Interviewer: The target is a DUF4065 domain-containing protein, with this sequence: MYSPVQIANKFITLGNQHHNPLTHMQLQKLTYIAHGYYLALTGKPLLNECVSAWKYGPVIPGMYDAFKDYGNKPVTNVAVAPFGGIVTMDPQAESIIGAVYKFYGSKNGIELSTLTHMPGTPWSQAYNGIGSSIISNDAIKAYYHDLLNNRQQCQGL

The starting minibinder is: SFDAKRFLRDNPEKLRNFRRAGGLAHAKKFRKLMKEEAKEYPNDYSEEAGDRFIDVLEEFLKQ

This is the structural model for those sequences.
Amino acid sequence: MYSPVQIANKFITLGNQHHNPLTHMQLQKLTYIAHGYYLALTGKPLLNECVSAWKYGPVIPGMYDAFKDYGNKPVTNVAVAPFGGIVTMDPQAESIIGAVYKFYGSKNGIELSTLTHMPGTPWSQAYNGIGSSIISNDAIKAYYHDLLNNRQQCQGL
Amino acid sequence: SFDAKRFLRDNPEKLRNFRRAGGLAHAKKFRKLMKEEAKEYPNDYSEEAGDRFIDVLEEFLKQ
């Protein structure tokens, strides 16, 4: 397991390397998506913190605090304190982060919003409209399991 | 630019989930949510782009 800020720093680095600086909301959604695929593929959580259902989708509160001062502007610098900037991760985490950036890092914000908080998502099951609530890792895992299985079934004969 | 028609054709389960959630009535609620999100995070998408997406979604829901 890794801190959400450590995962976000990987995405910030990838965005900068590709001349595609990411907004705070993009980082939240990419980190959430990486956590979902890691749960589905390994059975283990990527993040050492819970995902919450906020008004505008899944949010990791500790990661929110790290980047909220950027507002809606792109996040251009990695966060170094208190968790030490960029870390080496297990090979599967590195592979999933890279794949998530490749497939989702340039997605339009509408597409990212629909993928993370439309009806039938783990967010929709947890969001109560009154305050924040935790999106369980079991709900996230089940959703990303189904997402992987549906891609295979699109070729079903 | 974002191709809403292709997105919905490529993701038929999302359309089914909207129908199960209330169809056009739920799309109306989702339009309000997307408009509020676009006002707070305009660098992610514009209000106009969000409105265009919901217009297309409503057309698909009427089929």
């Amino acid at each position: 397991m890794y801190s959400p800020v450590q995962i976000a720093n990987k995405f910030i680095t990838l965005g900068n390397q590709h001349h595609n600086p990411l907004t705070h909301m993009q980082l939240q959604k990419l980190t959430y998506i990486a956590h979902g695929y890691y749960l589905a593929l390994t059975g283990k959580p990527l993040l050492n913190e819970c995902v919450s259902a906020w008004k505008y989708g899944p949010v990791i509160p500790g990661m929110y605090d790290a980047f909220k001062d950027y507002g809606n502007k792109p996040v251009t610098n990695v966060a170094v304190a208190p968790f030490g900037g960029i870390v080496t991760m297990d090979p599967q985490a590195e592979s999933i982060i890279g794949a998530v950036y490749k497939f989702y890092g340039s997605k339009n914000g509408i597409e990212l919003s629909t993928l993370t908080h439309m009806p039938g998502t783990p967010w929709s099951q947890a969001y109560n409209g009154i305050g924040s609530s935790i999106i369980s890792n079991d709900a996230i895992k089940a959703y990303y399991h189904d997402l992987l299985n549906n891609r295979q079934q699109c070729q079903g004969l | 630019s974002f191709d809403a028609k292709r997105f919905l054709r490529d993701n038929p389960e999302k359309l089914r989930n909207f129908r199960r959630a209330g169809g056009l009535a739920h799309a109306k609620k989702f339009r309000k949510l997307m408009k509020e999100e676009a006002k707070e995070y305009p660098n992610d998408y514009s209000e106009e782009a969000g409105d265009r997406f919901i217009d297309v979604l409503e057309e698909f829901l009427k089929q």

Designer: All structures and outcomes here are computed rather than measured, so real binding may differ.

Interviewer: Choose one label for the binder edit Y45M: beneficial, detrimental or neutral.

Designer: Detrimental, by prediction. The binder's Y45 sits in a loop and rests against target G109 and I110. With methionine, the model finds no reliable placement for the binder, so contacts cannot explain the loss. The starting sequence remains the working design.

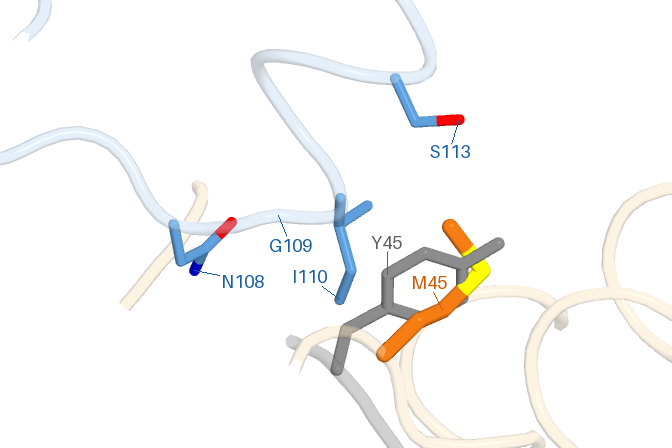
Y45M near target N108, G109, I110 and S113, with the old side chain gray, the new one orange and target residues blue. Throughout, dashed lines are the polar contacts of just the one model drawn; the discussion ignores those that don't recur across predictions.

Interviewer: What's the binding verdict on Y41E?

Designer: Unfavorable: much weaker predicted binding. This loop tyrosine lies against target M25 and Y56, and the mutant has no dependable bound arrangement. A charged glutamate is probably a poor substitute for an aromatic ring on that largely nonpolar surface. Tyrosine stays.

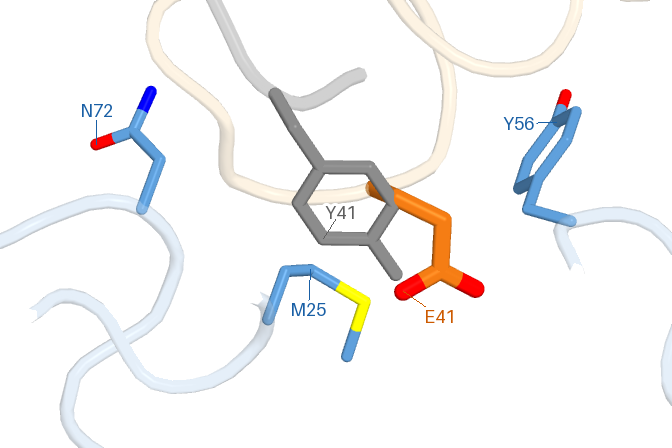
Y41E overlaid on the earlier design's pose, with target M25, Y56 and N72.

Interviewer: In the model, does E37P tighten or loosen the complex?

Designer: It loosens the modelled complex severely. From helix 3, the binder's E37 forms a salt bridge with target K29, touches Y56 and hydrogen-bonds to S113. The mutant cannot be placed with confidence and is dropped. Proline lacks the backbone hydrogen that a helix relies on, so it may distort this whole segment.

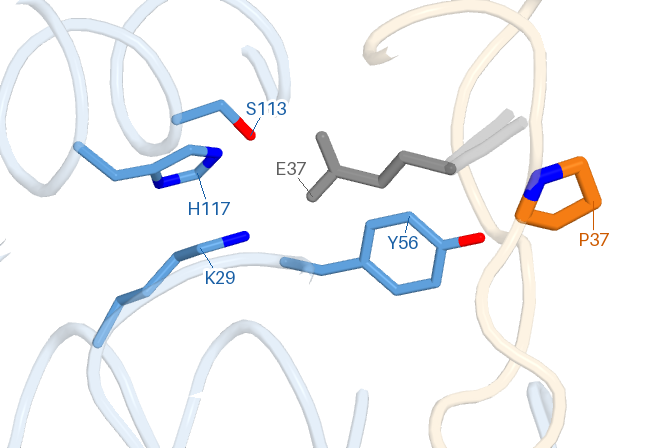
E37P overlaid on the earlier design's pose, with target K29, Y56, S113 and H117.

Interviewer: Describe the predicted consequence of N43D.

Designer: Decline. This loop asparagine hydrogen-bonds to the backbone of target N72, while the mutant's placement is uncertain. Aspartate is similar in shape, but it adds a negative charge and cannot donate a side-chain hydrogen bond, either of which could matter. Asparagine stays.

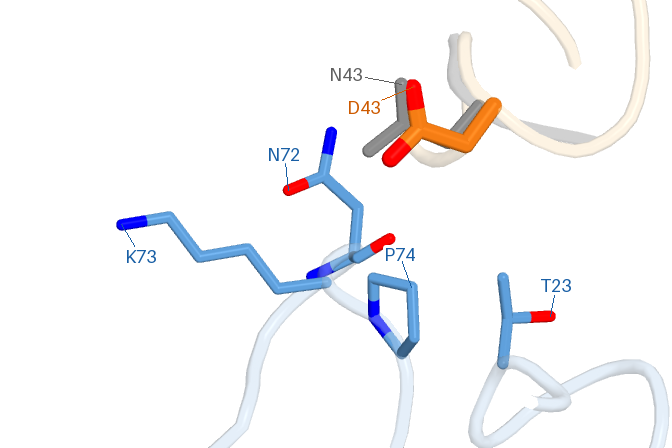
N43D with target T23, N72, K73 and P74.

Interviewer: Explain how G50V changes binding.

Designer: It boosts predicted binding, and the mutant becomes the working design. In helix 4, glycine and valine alike only graze target I110. Elsewhere, binder F7 and K14 now reach target L115, and binder F30 meets target T114. Replacing a flexible glycine may steady the fold and help seat the other helices.

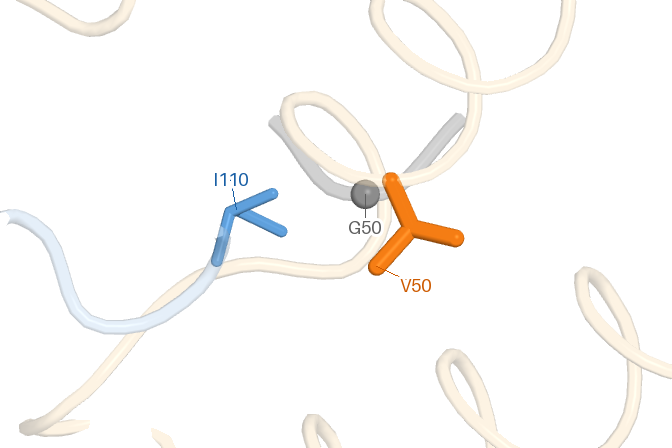
G50V with target I110.

Interviewer: What happens to binding if we go with H26A?

Designer: It improves in the prediction, so the edit is carried forward. The histidine in helix 3 leans on target P119, whereas alanine makes no lasting target contact. Binder F2, F7 and N17 also stop packing against target E111, L115 and P119, respectively. These losses don't explain the gain, though alanine's preference for helices may contribute.

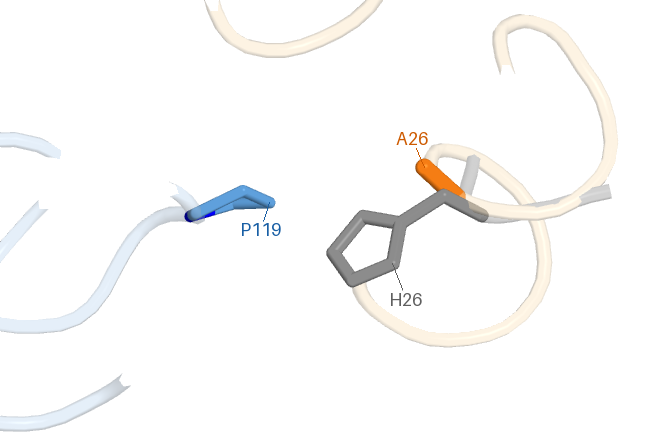
H26A with target P119.

Interviewer: Is K14V beneficial, detrimental or neutral?

Designer: Beneficial in the model, and it joins the working design. The lysine in helix 2 touches target M118, while valine touches both M118 and T114. A compact nonpolar side chain plausibly suits that patch better.

The surroundings shift too. Binder F7 and N11 gain contact with target L115, and N11 hydrogen-bonds to target R151. Meanwhile, binder L33 leaves target H117, and binder E37 loses target M25 and its salt bridge to K29.

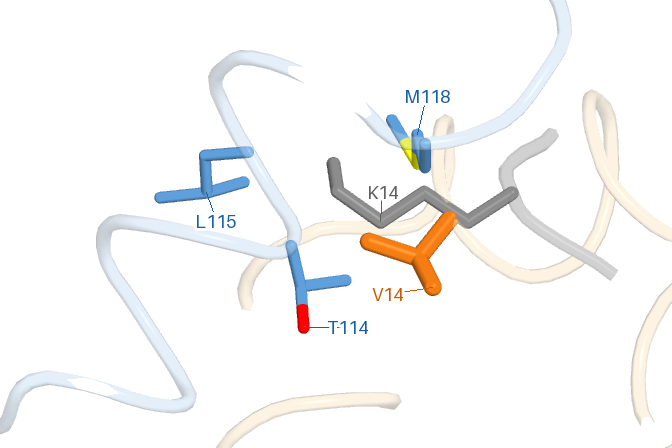
K14V with target T114, L115 and M118.

Interviewer: What's the verdict on F30H?

Designer: Indifferent: no real change in predicted binding. The phenylalanine in helix 3 covers target T114, H117 and M118. Histidine keeps T114 and M118 and adds a hydrogen bond to T114, while binder M34 loses target S113. The polar gain may just offset the lost packing. Phenylalanine stays.

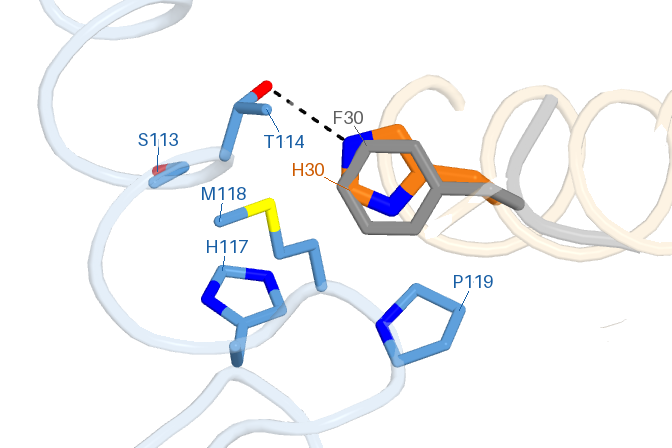
F30H with target S113, T114, H117, M118 and P119.

Interviewer: Does E37L tighten or loosen the complex?

Designer: Neither; modelled binding is about the same, so glutamate remains. In the working design it touches target Y56 and hydrogen-bonds to H117, and leucine keeps only Y56. Binder Y41 gains target M25, and binder Y45 gains packing and a hydrogen bond with target S113. However, binder N11 and E13 lose their polar links to target R151, so the changes may cancel.

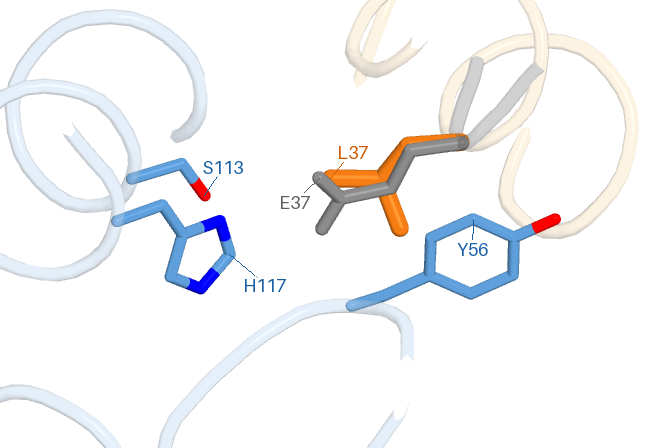
E37L with target Y56, S113 and H117.

Interviewer: What is predicted for Y45M on the current working design?

Designer: Improvement. The loop tyrosine touches target M25, G109 and I110, and methionine keeps G109 and I110. Binder Y41 picks up target M25, the backbone of binder E40 hydrogen-bonds to target N72, and binder D44 forms a backbone-to-backbone hydrogen bond with target G109.

The edit is kept, although it hurts the starting design's prediction. With G50V+H26A+K14V present, a slimmer side chain may let the loop settle closer.

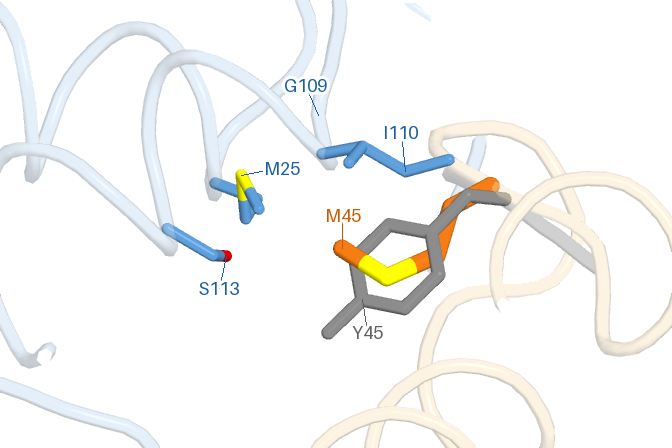
Y45M with target M25, G109, I110 and S113.

Interviewer: Briefly, how does E13G change binding?

Designer: It leaves predicted binding as is and isn't adopted. The glutamate in helix 2 lies against target L147 and forms a salt bridge with R151, whereas glycine merely brushes target M118. That bridge apparently adds little, as is common where water competes for charged groups.

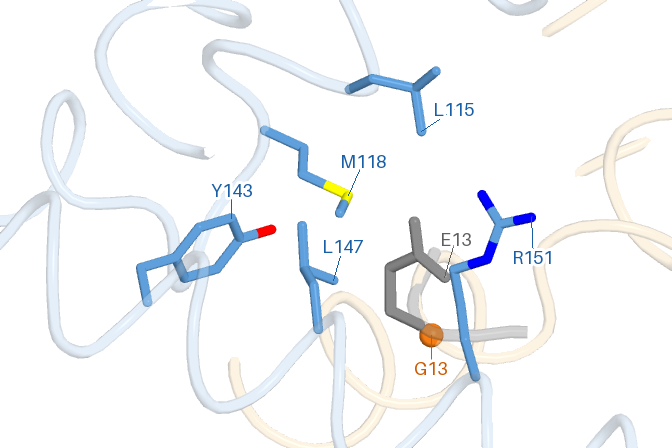
E13G with target L115, M118, Y143, L147 and R151.

Interviewer: What happens if we go with E40F?

Designer: Nothing really; computed binding is roughly unchanged. The glutamate in helix 3 touches target Y56, and its backbone hydrogen-bonds to target N72. Phenylalanine loses that bond but spans target W54 and Y56. Binder L33 and P42 gain target K55 and N72, respectively, while binder Y41 loses target Y56. This looks like an even trade, and glutamate stays.

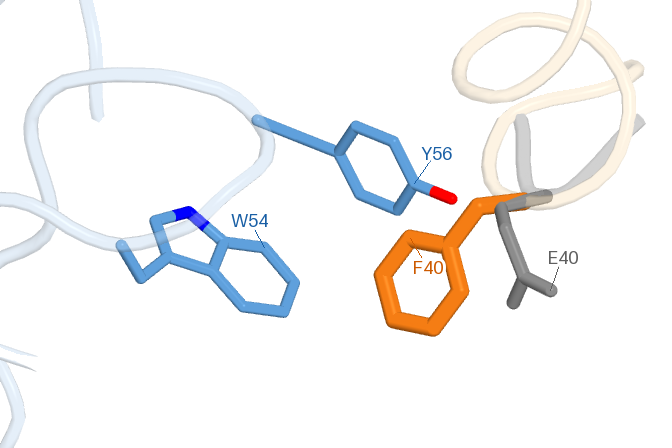
E40F with target W54 and Y56.

Interviewer: Which label fits F2S: beneficial, detrimental or neutral?

Designer: Neutral, as modelled. The phenylalanine in the binder's opening loop rests on target N108, I110 and E111, while serine has no persistent contact. Chain ends are often mobile, which may be why this packing seems dispensable. The working design is unchanged.

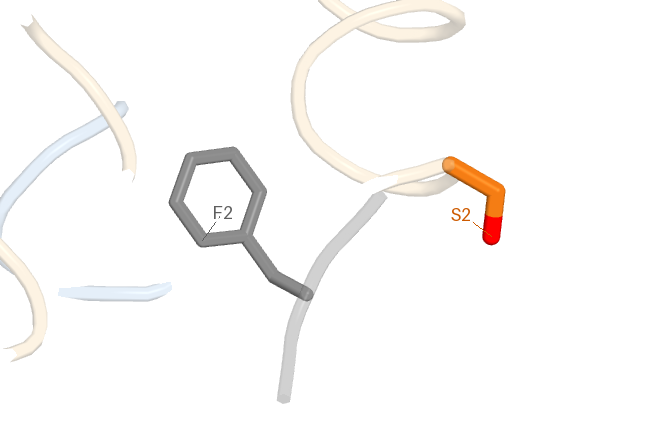
F2S, with the old binder overlaid on the new pose and no target residue near enough to draw.

Interviewer: And the binding verdict on D44E?

Designer: Indifferent: no real change is expected, so aspartate stays. Either loop residue hydrogen-bonds to target T23, touches T23 and M25, and pairs its backbone with that of target G109. Binder E37 regains its salt bridge with target K29, while binder E40 loses its backbone bond to target N72. The site seems to accommodate the longer acid without benefiting.

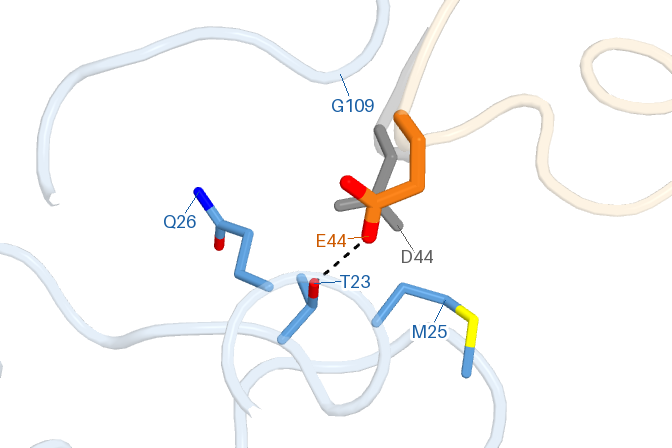
D44E with target T23, M25, Q26 and G109.

Interviewer: Does E36Q make the complex tighter or looser?

Designer: Neither, in the model, and the edit is set aside. The glutamate in helix 3 pairs with the charge of target K55 and lies against Y56. Glutamine gives up the salt bridge but keeps the packing, which suggests that the charge is optional here.

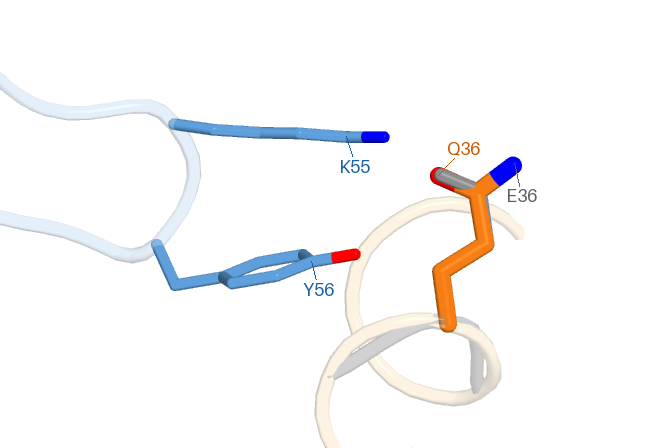
E36Q with target K55 and Y56.

Interviewer: Give me a verdict on the predicted effect of E37K.

Designer: None. The glutamate touches target Y56 and hydrogen-bonds to S113 and H117. Lysine lies against target Y56 and S113, hydrogen-bonding to S113 and the Y56 backbone. It also brings a positive charge near target K29, and binder E40 loses its backbone bond to target N72. The new contacts may balance those costs. Glutamate stays.

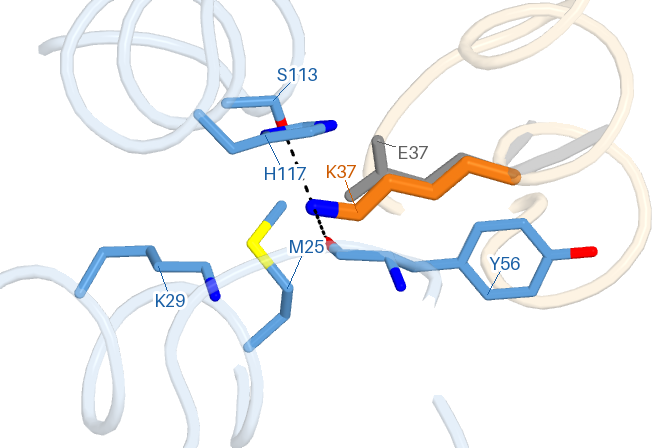
E37K with target M25, K29, Y56, S113 and H117.

Interviewer: What does E37F do to binding?

Designer: It leaves predicted binding about where it is and isn't kept. Phenylalanine retains target Y56 and exchanges the hydrogen bonds to S113 and H117 for contact with target M25. Binder E40 swaps its backbone bond to target N72 for a hydrogen bond to Y56, and binder N43 gains one to target N72. Nonpolar packing seems able to stand in for polar contacts here.

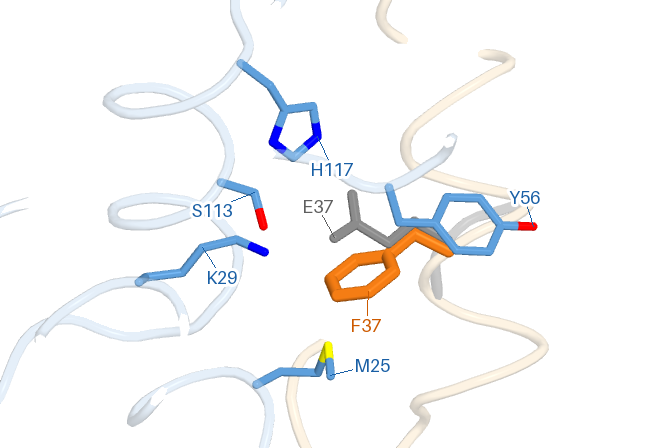
E37F with target M25, K29, Y56, S113 and H117.

Interviewer: Which design comes out best overall?

Designer: The one carrying G50V+H26A+K14V+Y45M. It is predicted to bind far better than the start, with a confidently modelled interface. Its sequence is: SFDAKRFLRDNPEVLRNFRRAGGLAAAKKFRKLMKEEAKEYPNDMSEEAVDRFIDVLEEFLKQ

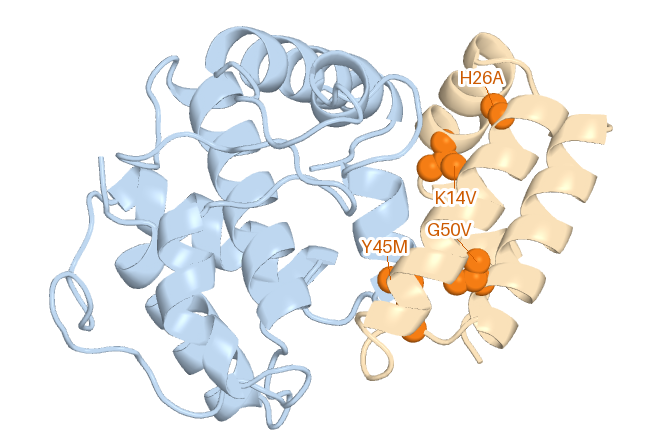
The whole final complex, with the target pale blue, the binder pale orange and the side chains that differ from the start as orange spheres.

Interviewer: So what does this target want from a binder?

Designer: The predictions favor nonpolar cover over target I110, T114, L115, M118 and P119, supplied by binder F7, V14, F18, F30, M34 and F53, though most of these are not varied individually. Valine is preferred to lysine at binder position 14. Alanine at 26 and valine at 50 help with little or no target contact, perhaps by supporting the fold.

In the binder loop facing target M25, Y56, N72 and G109, the predictions favor aromatic tyrosine at 41 and the amide of asparagine at 43, with either acid at 44. Methionine at 45 helps only in the design with the other retained edits, so an edit's value can depend on its background.

The salt bridges from binder positions 13, 36 and 37 each look dispensable, and 37 accepts leucine, lysine or phenylalanine. What the predictions advise against is proline at 37, within helix 3, and an acidic side chain at 41 or 43.